# Reading a minibinder's interface with a muconolactone isomerase domain

The surface this binder covers consists of one face of a helix, part of a strand and the neighbouring loops. It belongs to a muconolactone isomerase domain-containing protein from Bacteroidota. The binder has 84 residues and meets it with its first and third helices.

Target sequence: MKRIHINITTNLTSVPNLDEMVAKEFARGKELADQGIEEILFTKDDFTGAILIFKGVDLEKAKELIATFPLFPYFTNVEYQEVTKHS

Starting binder: SPIKSAERRFKQLVKLAREALDSSDPEQYEYVIGQIESFISDVERLIEELERSGGSEEDLETLRSWRSRMYVAKYLLRFQAANQ

Predicted starting complex, target first:
């Protein structure tokens, strides 16, 4: 089944109300997980971003959904790669 | 220097937060959250001092970056603790 690997880097130094925005970011991620789209979330150990695995969507839809994250204006880099899960 | 001391502390806290998140141990979550809160308080004081004295924009940006990353680390620890 098709998966999209999504590598996100952020700069959050200027985010107003960061505590609230992070909560909204997680809430949006949970909505996508409940729909079966966000299969896996990794947070980077240096706290600069995340890596997501999306399931059941094509590349165009994945880009559309990523743009719905509250912190999207603060994503400094987003790399998408179509991948195949073998196990 | 206060910036160098803050850098060492920041690197230590990144390591401690990473270890705590991997551990599933609530006592480690609370310990590291407390350390992060102390660090954020100290960094906010340094930022205020530098703003008052006209300190370098590079130092201010660095301190603000460390503060924002530690807010994220704290939120992840609290979020994971609440969902254990």
């Amino acid at each position: 089944m098709k998966r999209i690997h999504i590598n996100i880097t952020t700069n959050l130094t200027s985010v107003p109300n960061l505590d609230e925005m992070v909560a909204k970011e997680f809430a949006r991620g949970k909505e996508l997980a409940d729909q079966g789209i966000e299969e896996i979330l990794f947070t980077k150990d240096d706290f600069t971003g995340a890596i997501l695995i999306f399931k059941g969507v094509d590349l165009e839809k994945a880009k559309e959904l990523i743009a719905t994250f509250p912190l999207f204006p603060y994503f400094t880099n987003v790399e998408y790669q179509e991948v195949t899960k073998h196990s | 220097s206060p910036i160098k001391s803050a850098e060492r502390r920041f690197k230590q806290l990144v390591k401690l937060a990473r270890e705590a998140l991997d551990s599933s141990d609530p006592e480690q979550y609370e310990y590291v959250i407390g350390q992060i809160e102390s660090f954020i308080s100290d960094v906010e004081r340094l930022i205020e001092e530098l703003e008052r004295s006209g300190g370098s924009e590079e130092d201010l940006e660095t301190l603000r970056s460390w503060r924002s990353r530690m807010y994220v680390a704290k939120y992840l620890l609290r979020f994971q603790a609440a969902n254990q």

All structures and binding outcomes here come from computation, and none has been measured. Mutations are always in the binder. Each variant is made from, and compared with, the current lead, which begins as the starting binder.

## The target's helix and the Phe47 loop

Binder Tyr75, in helix 3, rests on the target's Val22, Ala23 and Phe26. True or false: with Tyr75→Arg, the binder is predicted to bind less well?

Prediction: False; it binds far better and becomes the current lead. Arginine keeps those contacts and adds a salt bridge and a backbone hydrogen bond to target Asp19. Its long stem probably serves the nonpolar patch while its charged tip serves the acid. Binder Phe79 also settles against target Phe26 and Lys30, though binder Leu21 and Leu76 lose touch with target Phe47.

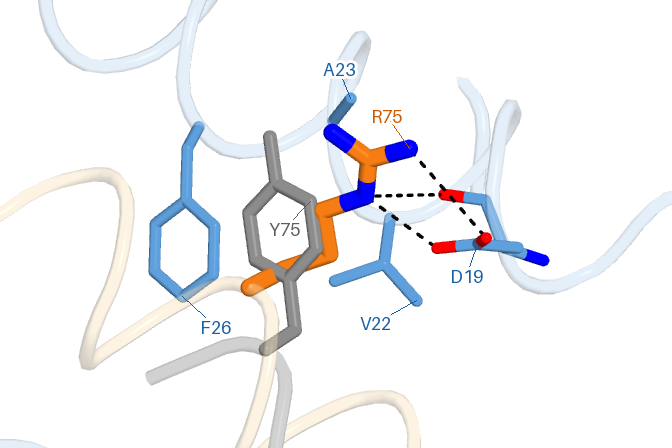
Tyr75→Arg beside target Asp19, Val22, Ala23 and Phe26, with the old side chain gray, the new one orange and target residues blue. Throughout, dashed lines are the polar contacts of just the one model drawn; the text goes by what most predictions agree on, which may be fewer bonds.

Binder Val14 and Ala73 touch target Phe47, and Arg18 touches target Asp45. Binder Arg69 lies against target Phe47 and Thr48 and hydrogen-bonds to the backbone of Asp46. Assume Val14→Phe, Arg18→His, Arg69→His and Ala73→Lys are introduced. Is binding predicted to drop?

Prediction: Yes, sharply. No reliable bound arrangement emerges. Larger side chains at 14 and 73 may crowd target Phe47, but no single mutation can be blamed.

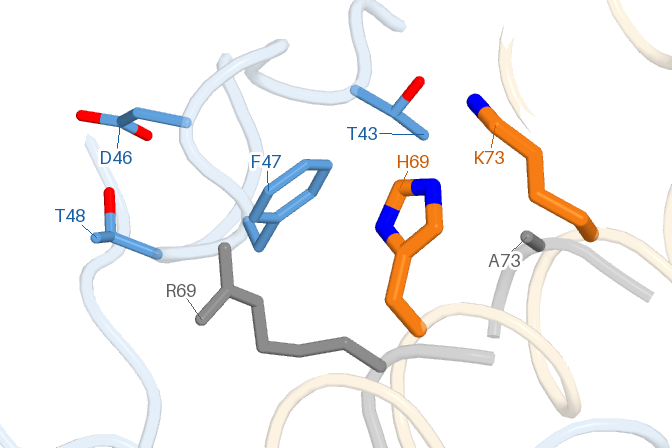
Arg69→His and Ala73→Lys near target Thr43, Asp46, Phe47 and Thr48.

Binder Leu76, in helix 3, contacts target Phe26 and Thr43. Would ordering Leu76→Val be expected to give a better binder?

Prediction: No, an equivalent one. Valine keeps target Thr43 and trades Phe26 for Phe47, while binder Phe79 shifts from target Lys30 to Leu41. The exchanges appear to balance.

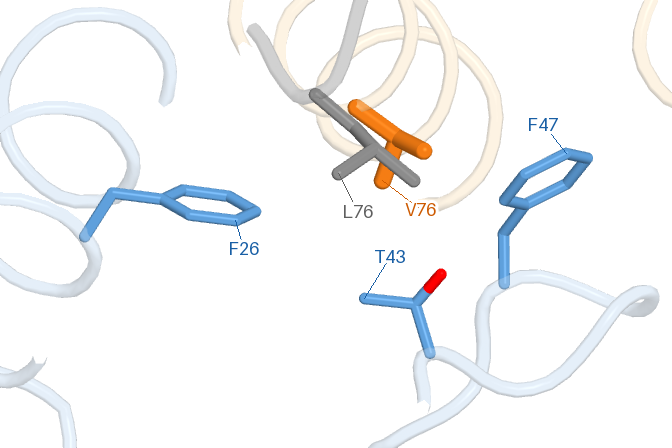
Leu76→Val among target Phe26, Thr43 and Phe47.

Binder Ser68 sits against target Leu12, and Leu76 still meets target Phe26 and Thr43. Which direction does predicted binding move with Ser68→Ala and Leu76→Val together?

Prediction: It stays about flat. Alanine still touches target Leu12, and valine makes the same trade as before. Binder Arg75 loses its backbone hydrogen bond to target Asp19 but keeps the salt bridge, which suggests that the hydrogen bond is dispensable.

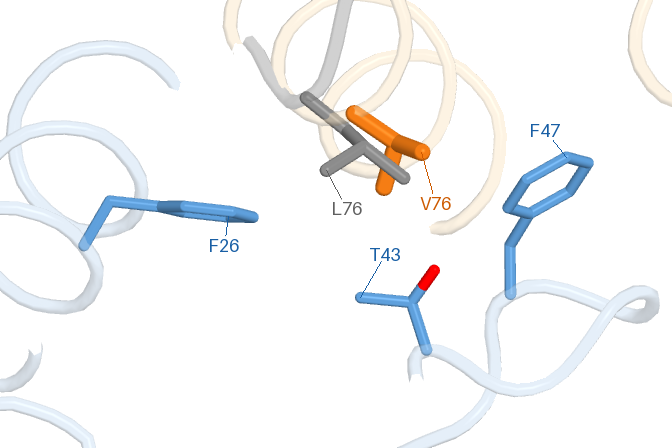
Leu76→Val, from the paired variant, with target Phe26, Thr43 and Phe47.

Binder Arg69 holds the target loop from Asp46 to Thr48, and Phe79 covers target Phe26 and Lys30. Is predicted binding lower or higher after Arg69→Phe and Phe79→Tyr?

Prediction: Much lower, with no trustworthy placement on the target. A phenyl ring cannot reproduce arginine's polar contact or flexible reach, although the tyrosine may also contribute.

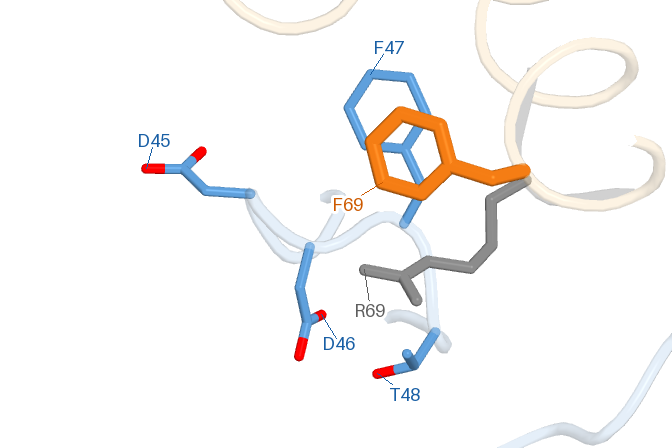
Arg69→Phe beside target Asp45, Asp46, Phe47 and Thr48.

Binder Val14 touches target Phe47, and Tyr71 lies on target Leu18 and Asp19; binder Lys15 and Pro26 have no lasting contacts. How are Val14→Asn, Lys15→Arg, Pro26→Ala and Tyr71→Val together predicted to change binding?

Prediction: They boost it, and all four pass into the current lead. Asn14 keeps target Phe47 and adds a hydrogen bond to the backbone of Asp45, while Val71 retains the tyrosine's partners. Binder Arg18 gains a hydrogen bond to target Thr43, and binder Leu21 returns to target Phe47. A better fit along the loop is plausible, but the credit belongs to the set.

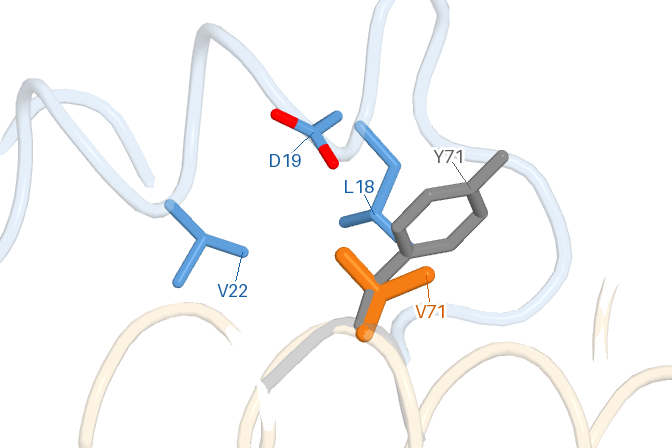
Tyr71→Val near target Leu18, Asp19 and Val22.

## The outskirts and the Thr13 edge

Binder Pro2, in helix 1, and Gln35, in helix 2, make no stable contact with the target. True or false: Pro2→Ala with Gln35→Glu is predicted to bind less well than the current lead?

Prediction: False; it binds about as well. Neither new residue engages the target, so the added negative charge probably goes unfelt.

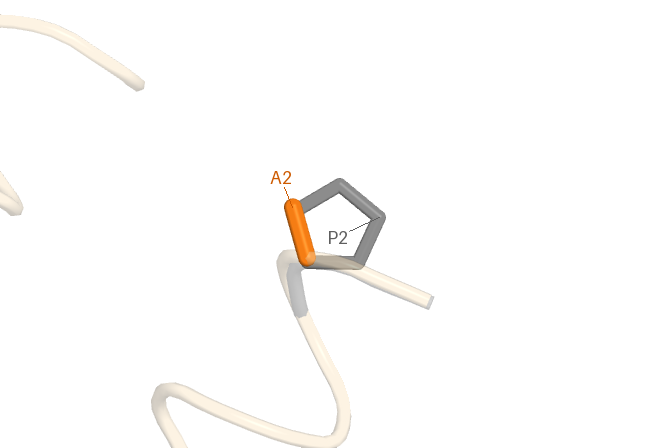
Pro2→Ala, with no target residue close enough to draw.

Binder Ser23, in helix 1, also lacks a regular partner on the target. Assuming Ser23→Ala is introduced, is binding predicted to drop?

Prediction: No, it stays level. The alanine likewise remains clear of the target, so removing the hydroxyl seems to cost the interface nothing.

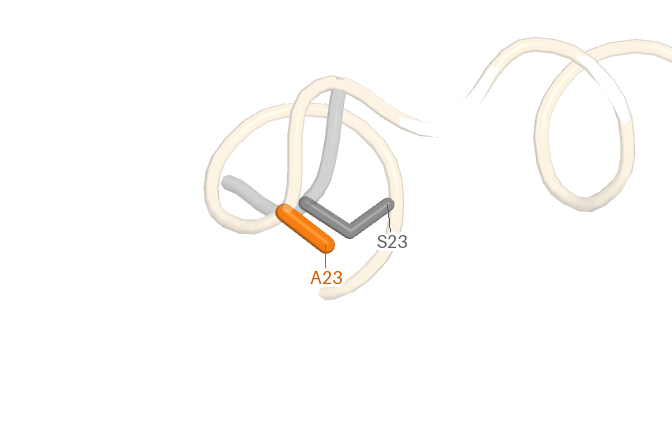
Ser23→Ala, with no target residue near enough to show.

In helix 3, binder Arg64 leans on target Thr13, which Ser65 only grazes. Would ordering Arg64→Gln with Ser65→Thr give a better predicted binder?

Prediction: No, a comparable one. Both replacements touch Thr13 much as before. Binder Arg18 loses its links to target Thr43 and Phe47, and binder Arg69 its hydrogen bond to target Asp46, so that bond alone does not seem decisive.

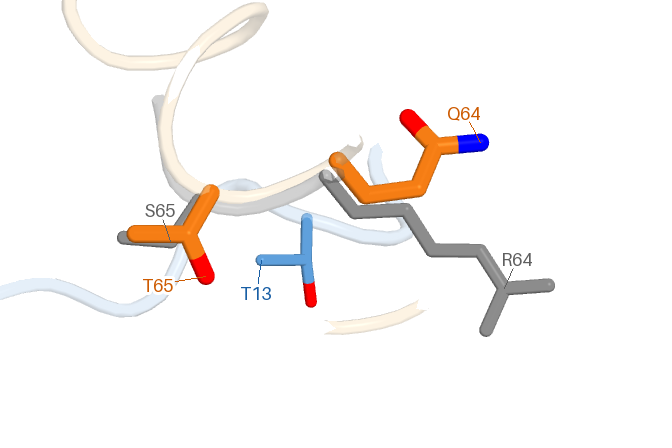
Arg64→Gln and Ser65→Thr next to target Thr13.

## Along the binder's third helix

Binder Val72 sits between target Val22 and Phe47. Which way does predicted binding move with Val72→His?

Prediction: Downward. Histidine keeps target Phe47, hydrogen-bonds to its backbone and reaches Phe26, but gives up Val22. A bulkier, polar ring probably suits this greasy space less well than valine, despite the new bond.

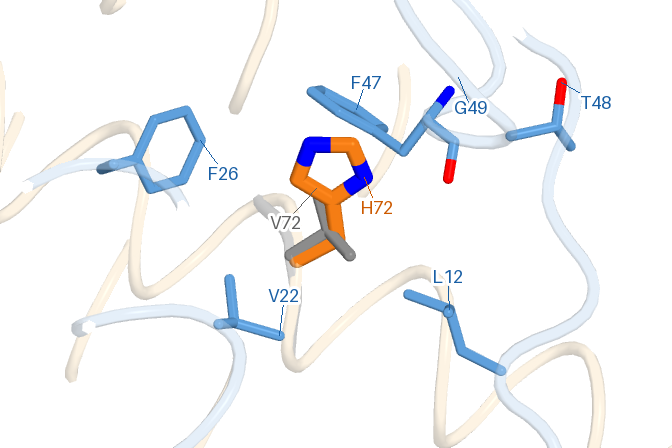
Val72→His among target Leu12, Val22, Phe26, Phe47 and Thr48.

Binder Arg69 contacts the target's Phe47 loop, Val71 meets target Leu18 and Asp19, Phe79 meets target Phe26 and Lys30, and Asn83 brushes that lysine. Is predicted binding lower or higher after Arg69→Gln, Val71→Arg, Phe79→Ile and Asn83→Trp?

Prediction: Far lower. Gln69 preserves the hydrogen bond to target Asp46 but leaves Phe47. Arg71 loses target Asp19, Ile79 loses target Lys30, and Trp83 finds no firm partner. Binder Lys74's salt bridge to target Asp19 disappears, as do binder Asn14's hydrogen bond and Arg75's contact with target Phe26. The losses are too widespread to assign to one mutation.

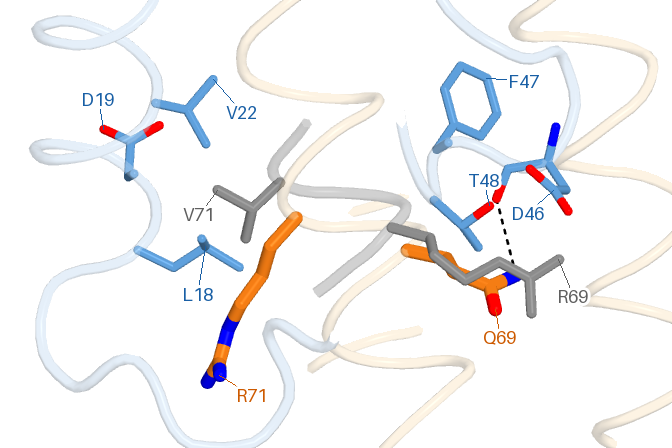
Arg69→Gln and Val71→Arg near target Leu18, Asp19, Asp46, Phe47 and Thr48.

Binder Ser68 touches target Leu12, and its neighbour Arg69 spans target Asp46, Phe47 and Thr48. What are Ser68→Asp and Arg69→Asn predicted to do to binding?

Prediction: They erode it severely. Asn69 only skims the loop, and Asp68 places a charge against target Leu12 and Leu18. Both the shorter reach and an acid on nonpolar ground could be costly.

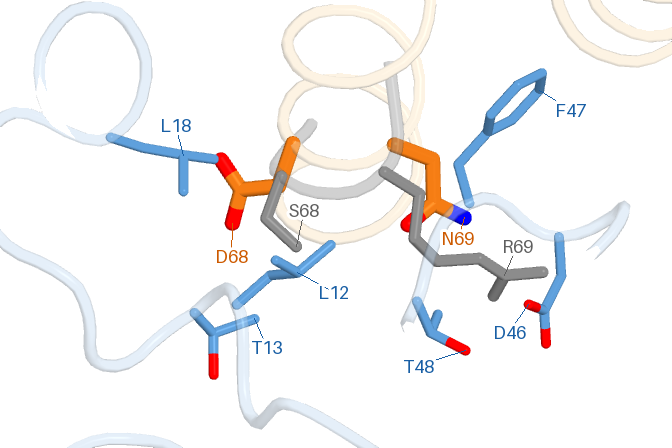
Ser68→Asp and Arg69→Asn by target Leu12, Leu18, Asp46, Phe47 and Thr48.

Binder Lys74 forms a salt bridge with target Asp19. True or false: with Lys74→Ile, predicted binding falls below that of the current lead?

Prediction: True, it binds less well. Isoleucine is shorter and uncharged and makes no sustained target contact. As this mutation comes alone, the lost salt bridge is the likely cause.

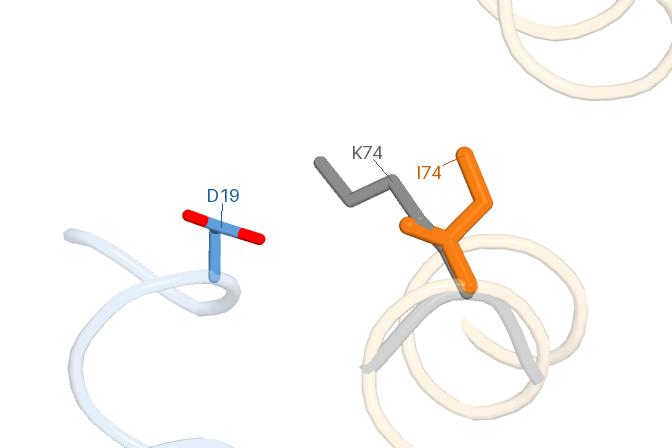
Lys74→Ile opposite target Asp19.

## Both helices and their flanks

Binder Arg18 bonds to target Thr43 and Asp45 and, like Leu21, touches target Phe47. Binder Arg75 pairs with target Asp19, and Phe79 covers target Phe26 and Lys30. Assume Arg18→Pro, Leu21→Tyr, Arg75→His and Phe79→Tyr are introduced. Is binding predicted to drop?

Prediction: Yes, it drops. Pro18 leaves the target, Tyr21 hardly reaches target Phe47, and Tyr79 loses target Lys30. His75 hydrogen-bonds to target Asp19 without a salt bridge. Proline may also distort helix 1, where Asn14 loses its hydrogen bond, but these effects cannot be separated.

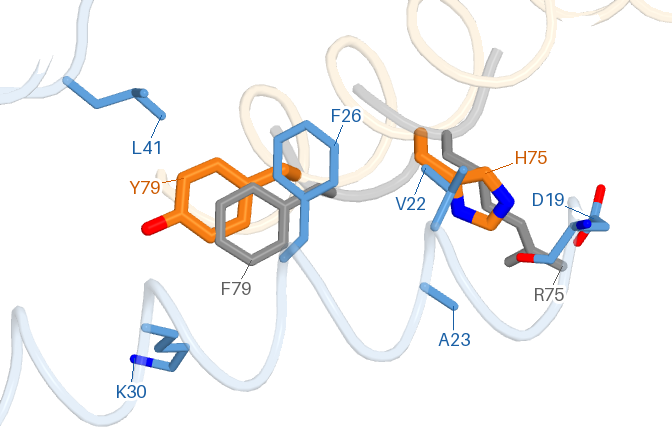
Arg75→His and Phe79→Tyr along target Asp19, Val22, Ala23, Phe26 and Lys30.

Binder Gly34, in helix 2, has no consistent target contact. Would ordering Gly34→Ser be expected to improve on the current lead?

Prediction: No, the two are about equal. Serine does not engage the target either, and the binder appears to have room for it.

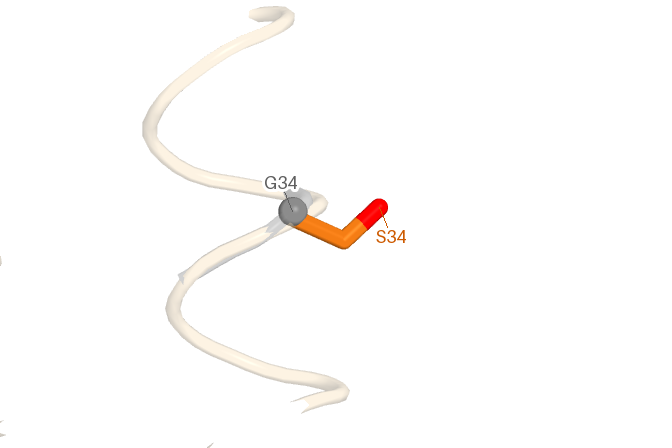
Gly34→Ser, with no target residue within drawing range.

Binder Ser68 lies against target Leu12. Which direction does predicted binding move with Ser68→Ala alone?

Prediction: Essentially nowhere. Alanine keeps the contact, which suggests that a small side chain suffices here and the hydroxyl is optional.

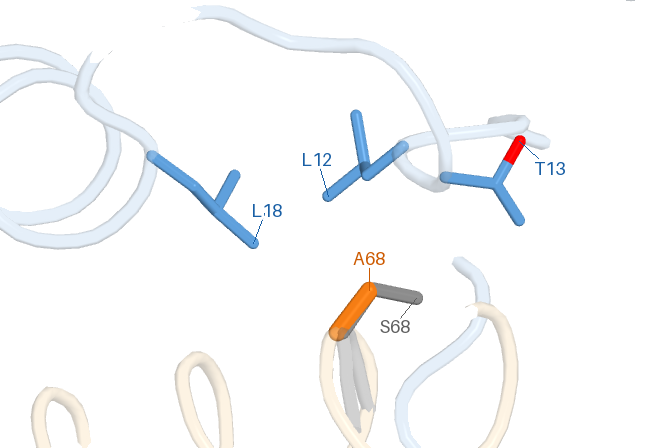
Ser68→Ala near target Leu12, Thr13 and Leu18.

Binder Arg18 has a hydrogen bond to target Thr43, a salt bridge to Asp45 and contact with Phe47. Binder Val32, in helix 2, has no steady partner on the target. Is predicted binding lower or higher after Arg18→Leu and Val32→Ala?

Prediction: Higher, and both mutations enter the current lead. Binder Leu18 gives up the polar bonds but still lies on target Asp45 and Phe47, and binder Asn83 now rests on target Lys30. Leucine may cover the aromatic ring well while preserving the helix, which proline would not. An indirect effect of Ala32 remains possible.

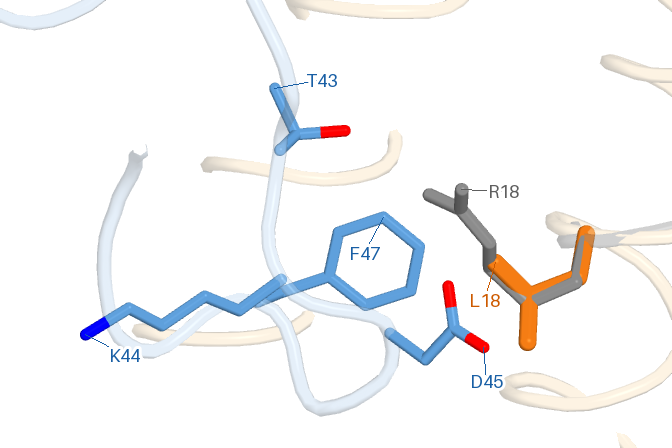
Arg18→Leu beside target Thr43, Lys44, Asp45 and Phe47.

Binder Arg69 and Met70 both lie against target Phe47, with the arginine also reaching target Asp46 and Thr48. How are Arg69→Ala and Met70→Pro predicted to affect binding?

Prediction: They weaken it greatly. Ala69 scarcely meets the loop and Pro70 loses the target. Binder Asn14's hydrogen bond and binder Val72's contact with target Val22 go too. Lost packing and a proline-induced kink in helix 3 are both plausible causes.

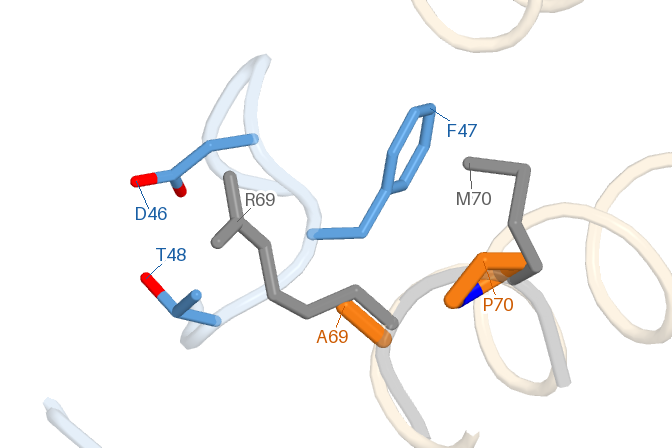
Arg69→Ala and Met70→Pro facing target Asp46, Phe47 and Thr48.

Binder Arg67, in helix 3, makes only glancing contact with target Leu18. True or false: with Arg67→Phe, the binder is predicted to bind less well?

Prediction: False; it binds about as well. The ring settles on target Leu18, while binder Asn83 slips off target Lys30. Extra packing at this edge seems to bring no net gain.

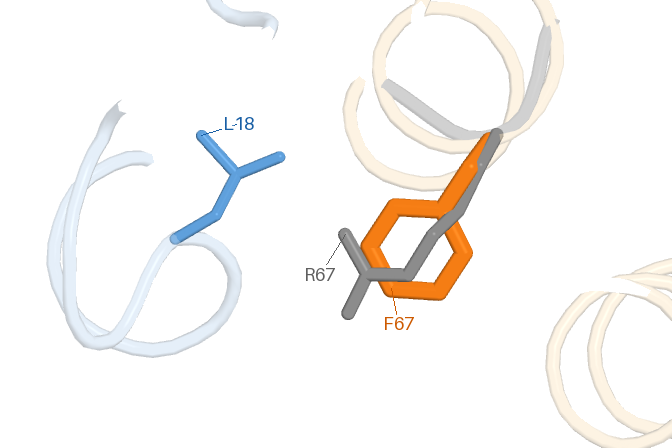
Arg67→Phe beside target Leu18.

## The whole interface

The best design overall carries Val14→Asn, Lys15→Arg, Arg18→Leu, Pro26→Ala, Val32→Ala, Tyr71→Val and Tyr75→Arg. It is predicted to bind far better than the starting binder, with a confidently modelled interface.

Final binder: SPIKSAERRFKQLNRLALEALDSSDAEQYEYAIGQIESFISDVERLIEELERSGGSEEDLETLRSWRSRMVVAKRLLRFQAANQ

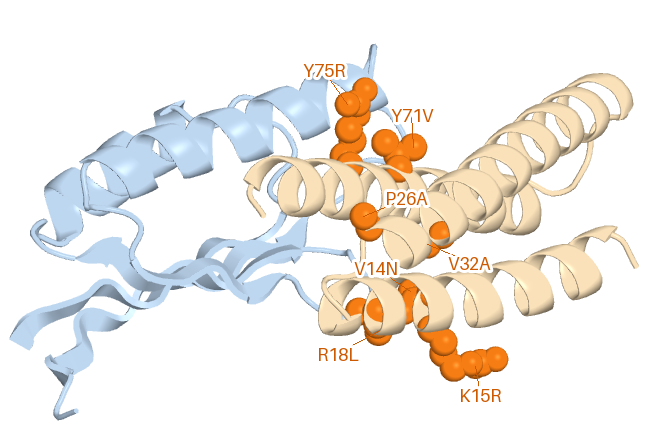
The final complex, with the target pale blue, the binder pale orange and side chains that differ from the start as orange spheres.

The predictions favor a largely nonpolar socket around target Phe47, lined by binder Ala17, Leu18, Leu21, Met70, Val72 and Ala73. Binder Asn14 borders it with a hydrogen bond to the backbone of target Asp45. They also favor keeping binder Arg69, probably for its long reach across this loop: every variant replacing it fares far worse, though each carries other mutations too.

On the target's helix, the predictions favor positive charges facing Asp19, supplied by binder Lys74 and Arg75, with the arginine's stem lying over target Val22, Ala23 and Phe26. Binder Phe79 covers target Phe26 and Lys30. Leucine or valine serves at binder position 76, and serine or alanine at 68.

They disfavor removing the charge at binder position 74 or putting a polar ring at 72. On evidence from combined mutations only, they also argue against an acid at 68 and prolines within the contacting stretches of the helices.